Mutating a nanobody against 5-hydroxyisourate hydrolase

Target, 5-hydroxyisourate hydrolase: MSATLSSHILDTHLGKPAADVAVTLHRVQDNGVATLLAHGTTNSDGRVTPDAWQFDTAIDSTERQLNIGRYTVTFDTQSYFDAQQLTAFYPQVVIDFVVNDASHYHVPLLLSAHGYSTYRGS

Starting nanobody, numbered sequentially: EVQLVESGGGVVQPGGSLRLSCAASGFTSSSGAMYWYRQAAGIERELIATILYSGTPSYVDSVKGRFTISRDNSENTMYLQMNSLRAEDTGLYYCARKDSSSGSYLYWGQGTLVTVSS

Co-folded model of the target and the binder:
Amino acid sequence: MSATLSSHILDTHLGKPAADVAVTLHRVQDNGVATLLAHGTTNSDGRVTPDAWQFDTAIDSTERQLNIGRYTVTFDTQSYFDAQQLTAFYPQVVIDFVVNDASHYHVPLLLSAHGYSTYRGS
Amino acid sequence: EVQLVESGGGVVQPGGSLRLSCAASGFTSSSGAMYWYRQAAGIERELIATILYSGTPSYVDSVKGRFTISRDNSENTMYLQMNSLRAEDTGLYYCARKDSSSGSYLYWGQGTLVTVSS
Repeated sequence: MSATLSSHILDTHLGKPAADVAVTLHRVQDNGVATLLAHGTTNSDGRVTPDAWQFDTAIDSTERQLNIGRYTVTFDTQSYFDAQQLTAFYPQVVIDFVVNDASHYHVPLLLSAHGYSTYRGS
Repeated sequence: EVQLVESGGGVVQPGGSLRLSCAASGFTSSSGAMYWYRQAAGIERELIATILYSGTPSYVDSVKGRFTISRDNSENTMYLQMNSLRAEDTGLYYCARKDSSSGSYLYWGQGTLVTVSS
């Protein structure tokens, strides 16, 4: 059994979603090495939905999902701030998390120029 | 008009090196992530590496430690340095990127052929 993943970026200063932001998903192995598993881009609602991740197709389809393990998502926030002609204090944001069951995981980013937060949503 | 042009492919012996380039033009902005994929005969294109606009590289397990992705944002160009090449690296190498005006679809280059044989 495997989990599903979604993500979302909300610009908390402007009160709107951050669209067109590249996001990468890595599996973190026991030795700490992170390996690229998939990528996505936030849509006009600022989301990467579960079916929007583009996984490495060389992997068996049963392994193109989130098994139990440790993962990171990396948000390319440099591009977001540069598009607004703002200095990117956060050129990227990396959120490290654990999947320990086959539930749905939502890993959102609440972002402003000099602060961010995340939480496990649904 | 959006265009991606790969170059640098060729024939090399196992253990050898090649450097691929991808020149991008016509995109609405230079800020998108860029991707390298490859396709061996008879199989689907596989993701091998990505580089964020910020310059952060990422690699799938099969190429990690042997390949290095980089980009020059001022030239809208991405590179793939391939070292310690193996026969299984043979294939057509594509660059890809998203254009902000195209929704979620990736644009693709025509590919550059890499052949690793003794």

All structures and binding effects here were predicted by a model, so they are plausible estimates and not measurements.

1. The first mutant combined S to T at position 31 in CDR1 with L to Y at position 106 in CDR3. S31 had rested against target S79, while L106 only grazed target H39 and Q54. Predicted binding improved, and this became the running best. T31 kept the S79 contact, and Y106 packed against H39 and hydrogen-bonded to target T41, although binder Y35 lost its hydrogen bond to H39. The tyrosine's ring and hydroxyl offered a plausible explanation, but neither mutation was tested alone.

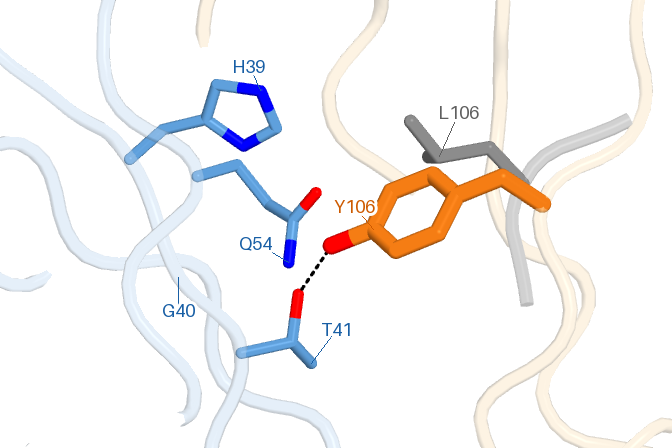
L to Y at position 106 near target H39, G40, T41 and Q54, with the old side chain gray, the new one orange and target residues blue. In every panel, a dashed line is a polar contact in that particular model; some don't hold up in repeat predictions, and the text doesn't count them.

2. Y to F at position 35 removed the hydroxyl from a CDR1 ring lying against target H39. The result was a large predicted loss. F35 still touched H39, but binder L47 lost contact with it, and binder T50 with target L36. The hydroxyl may have helped organize this patch, even without a steady hydrogen bond to the target.

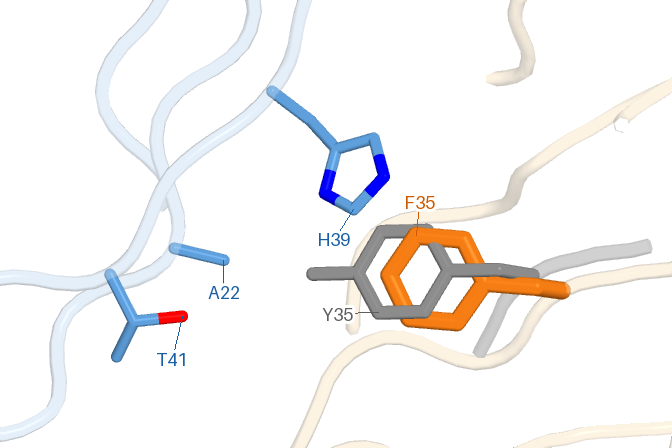
Y to F at position 35, with target A22, H39 and T41.

3. D to N at position 99 neutralized a CDR3 residue that had no lasting target contact. Predicted binding was essentially unchanged, and the running best stayed. N99 also remained off the target. The salt bridge from binder K98 to target D20 disappeared, suggesting that it was dispensable.

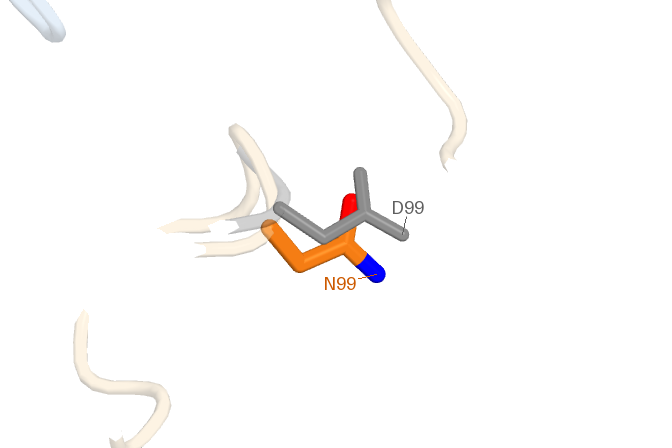
D to N at position 99, with no target residue close enough to draw.

4. S to Q at position 58 lengthened a CDR2 residue that hydrogen-bonded to target H26 and touched target L36. Predicted binding was greatly reduced. The nanobody could no longer be placed reliably, perhaps because glutamine needed more room than the serine site allowed.

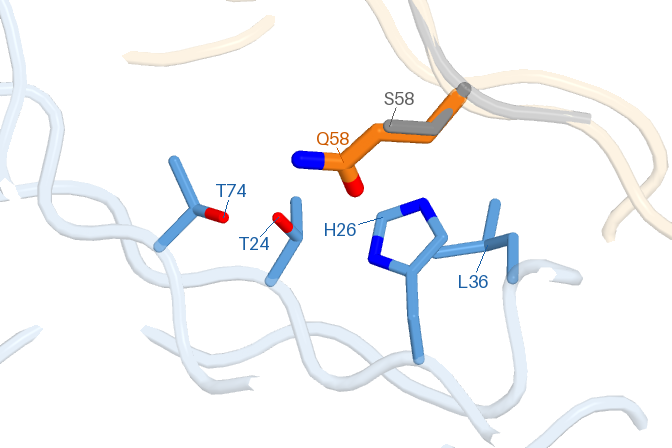
S to Q at position 58, overlaid on the earlier pose with target T24, H26, L36 and T74.

5. Y to T at position 59 replaced a CDR2 residue whose backbone hydrogen-bonded to the backbone of target L36. There was no clear predicted gain or loss, and the mutation was not kept. T59 made the same bond, consistent with a main-chain interaction that did not need the ring.

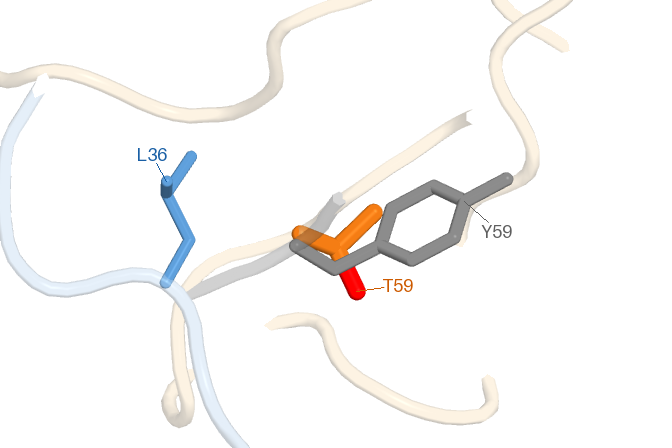
Y to T at position 59, with target L36.

6. K to Y at position 98 altered the CDR3 residue that formed a salt bridge with target D20 and leaned on target T41. This brought a predicted gain and was carried forward. Y98 retained the T41 contact without the salt bridge. A broad, rigid ring may have covered this surface better than a flexible lysine, whose charge is costly to remove from water.

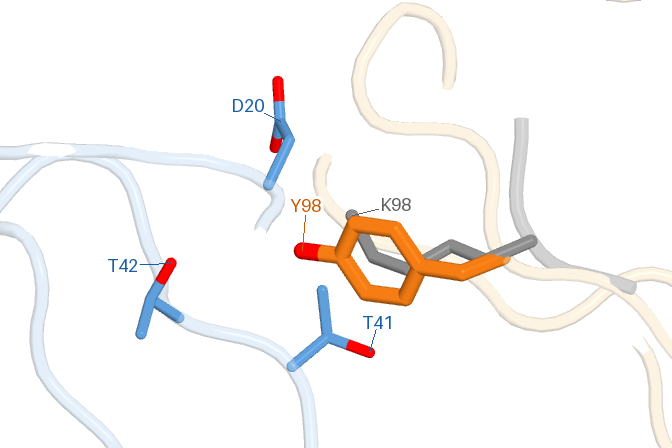
K to Y at position 98, with target D20, T41 and T42.

7. T to E at position 31 put an acid where threonine had touched target S79. Predicted binding fell sharply, and no dependable bound arrangement emerged. Repulsion from nearby target D82 was a possible cause.

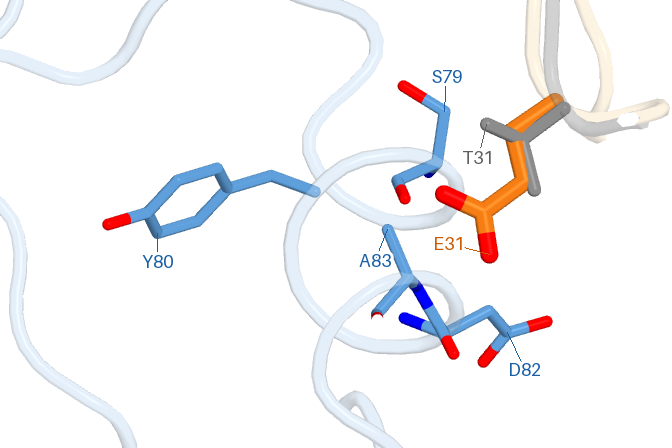
T to E at position 31, overlaid on the earlier pose with target S79, Y80, D82 and A83.

8. This mutant paired Y to M at position 35 with L to E at position 52 in CDR2. Y35 had contacted target H39, and L52 target D76. The predicted loss was large, and the binding orientation became uncertain. Either removing the ring or placing a carboxylate beside D76 could have been responsible.

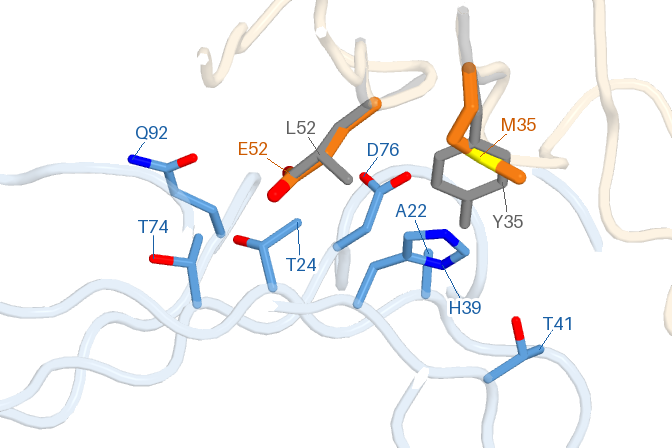
Y to M at position 35 and L to E at position 52, overlaid on the earlier pose with target residues including H39 and D76.

9. S to A at position 101 removed a CDR3 hydroxyl with no consistent partner on the target. Predicted binding stayed about the same, and serine was retained. Alanine found no partner either, as expected for a position outside the interface.

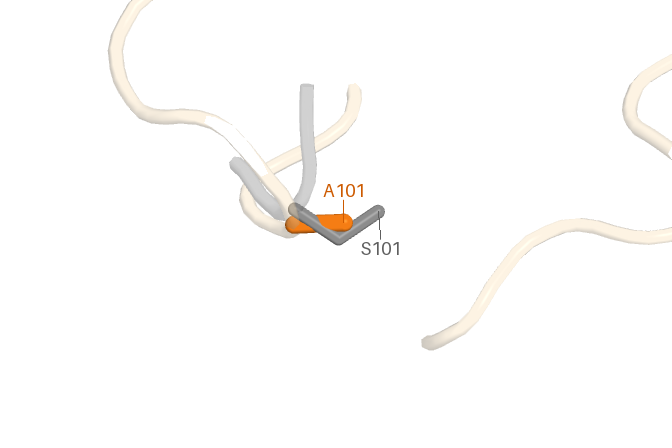
S to A at position 101, with no target residue in drawing range.

10. Y to K at position 106 replaced the ring that lay against target H39 and Q54 and hydrogen-bonded to target T41. Predicted binding was strongly reduced. K106 only brushed H39 and Q54 and made no bond to T41. Like the original leucine, it apparently could not supply tyrosine's combination of a flat face and a polar tip.

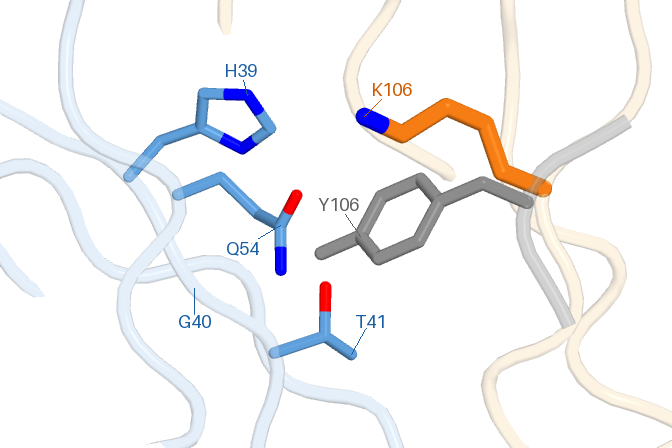
Y to K at position 106, with target H39, G40, T41 and Q54.

11. Y to T at position 98 shortened the side chain resting on target T41. A large predicted loss followed. T98 still reached T41, while the hydrogen bond from binder Y106 moved from T41 to target H39. Threonine may have filled less space than either tyrosine or lysine, though the contacts did not explain the size of the loss.

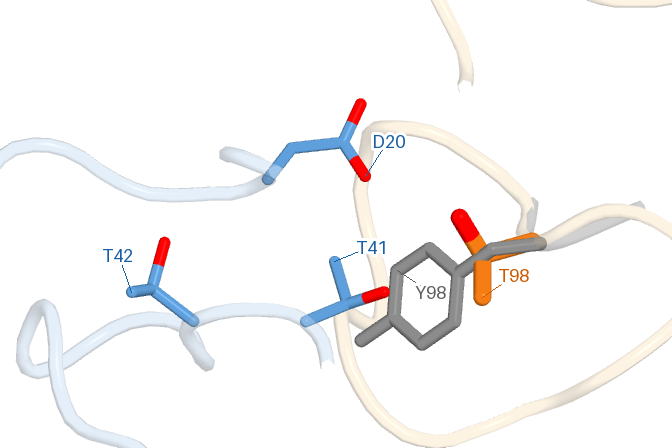
Y to T at position 98, with target D20, T41 and T42.

12. L to E at position 52 was combined with Y to A at position 53. L52 had touched target D76. Y53 had bonded to D76 through its backbone, lain against Q78, S79 and D82 on a target helix, and hydrogen-bonded to D82. Predicted binding dropped steeply, with no trustworthy placement of the nanobody. Charge repulsion and lost helix packing were both plausible, but their effects could not be separated.

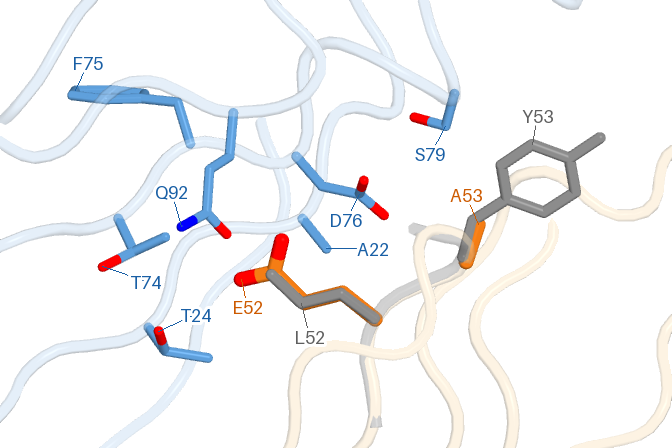
L to E at position 52 and Y to A at position 53, overlaid on the earlier pose with target residues including D76 and S79.

13. S to T at position 58 added a methyl group to the serine that bonded to target H26 and touched target L36. Predicted binding was much reduced. T58 held neither contact, and binder L47 and T50 also came away from L36. Keeping a hydroxyl was not enough, probably because the branched side chain prevented a close approach.

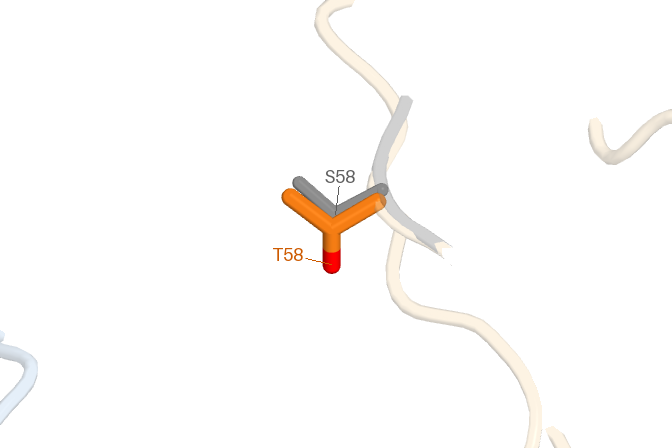
S to T at position 58, with the old binder overlaid on the new pose and no target residue near enough to draw.

14. Y to K at position 105 changed a CDR3 residue with no stable target contact. Predicted binding improved, making this the running best. K105 did not engage the target either, but binder T50 gained contact with target T24, binder D61 met target T35, and binder Y106 added a hydrogen bond to target H39. The effect seemed indirect, perhaps through loop shape or overall charge.

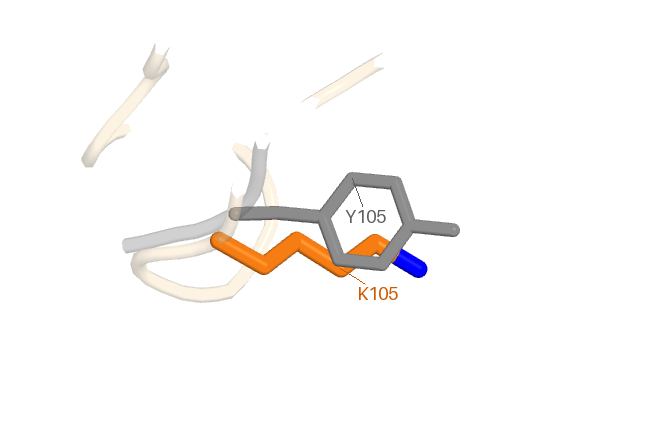
Y to K at position 105, with no target residue close enough to show.

15. T to K at position 31 introduced a positive charge at the contact with target S79. Predicted binding was effectively unchanged, so T31 stayed. Lysine also reached target D82 and A83 but formed no salt bridge. Its tolerance, set against the glutamate result, suggested that charge mattered more than length here.

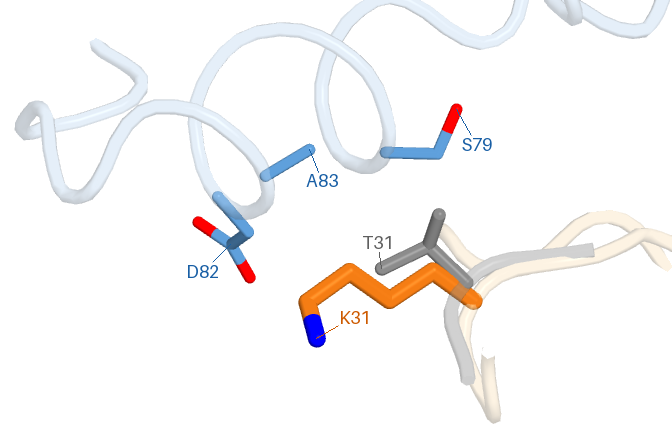
T to K at position 31, with target S79, D82 and A83.

16. T to Q at position 56 extended a CDR2 residue that packed against target Q92 and hydrogen-bonded to it. This gave a predicted loss. Q56 hardly met Q92, and the backbone bond from binder S54 to target D76 disappeared. The shorter threonine probably held its polar group at a better distance.

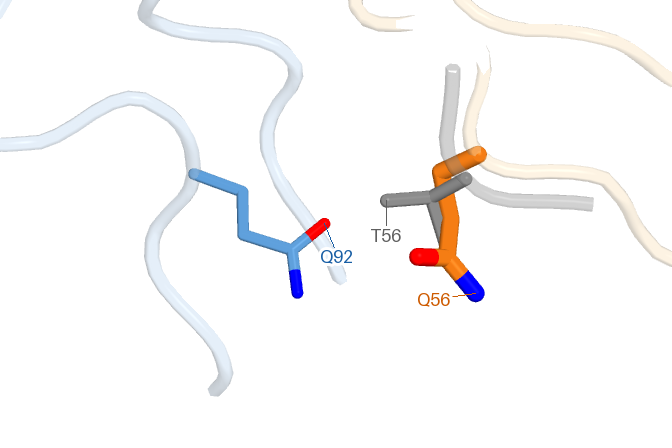
T to Q at position 56, with target Q92.

17. S to H at position 58 put a ring in place of the serine contacting target H26 and L36. Predicted binding was reduced. The nanobody shifted, leaving H58 with no bond to H26 and only a glancing contact with L36, while binder L47 lost target L36 and H39. This again suggested a site with little spare room.

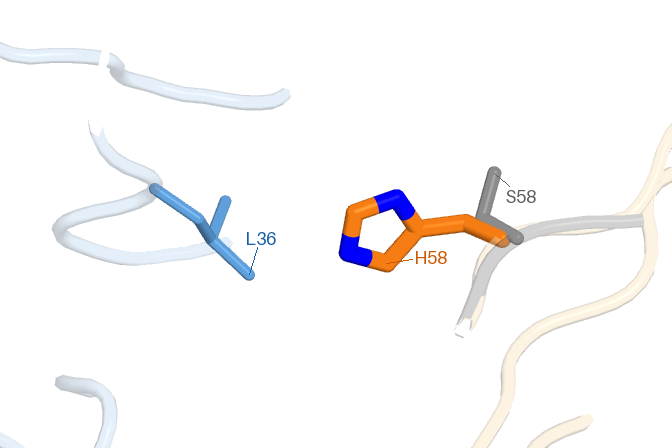
S to H at position 58 near target L36, with the old binder overlaid on the new pose.

18. L to F at position 52 enlarged the hydrophobic residue against target D76. Predicted binding remained about level, and leucine was kept. F52 spread across target A22, V23, T24, T74, F75 and D76, but the backbone bonds from binder S54 to target D76 and binder Y59 to target L36 were lost. The added packing and the missing bonds may have cancelled out.

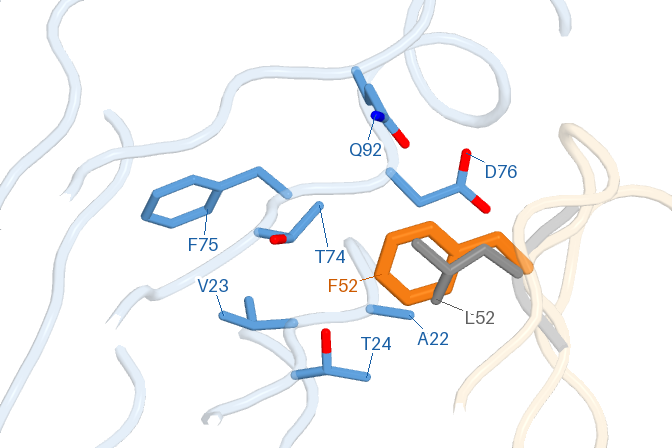
L to F at position 52, with target A22, V23, T24, T74, F75, D76 and Q92.

The best design overall was mutant 14: EVQLVESGGGVVQPGGSLRLSCAASGFTSSTGAMYWYRQAAGIERELIATILYSGTPSYVDSVKGRFTISRDNSENTMYLQMNSLRAEDTGLYYCARYDSSSGSKYYWGQGTLVTVSS

It carried S to T at position 31, K to Y at position 98, Y to K at position 105 and L to Y at position 106. Predicted binding was greatly improved over the start, and the interface was modelled with confidence.

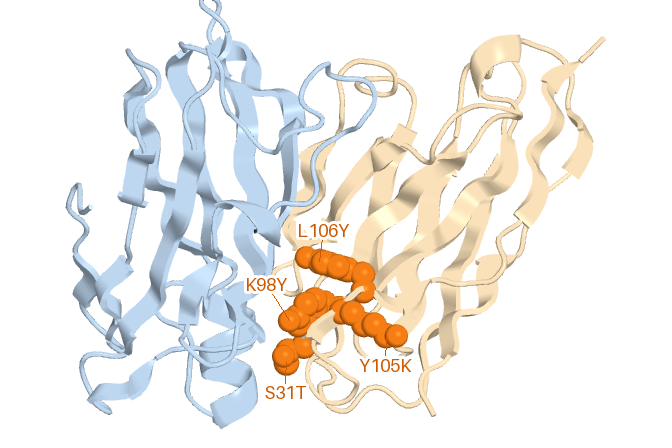
The final complex, with the target pale blue, the binder pale orange and side chains differing from the start as orange spheres.

The predictions favored binder tyrosines at positions 35, 98 and 106 around target H39 and T41, and lysine over tyrosine at position 105. In CDR2 they favored small hydroxyl residues, S58 against target H26 and T56 against target Q92, with leucine or phenylalanine at position 52. The best design also kept Y53 on the target helix and the unvaried framework residues Y37, L47 and V60 around target H39 and L36. Binder positions 59, 99 and 101 tolerated the mutations tried. The predictions argued against enlarging S58 or T56, removing the Y35 hydroxyl, shrinking Y98, replacing the Y106 ring, and placing glutamate at position 31. Glutamate at position 52 also looked unfavorable, although it was only tested alongside other mutations.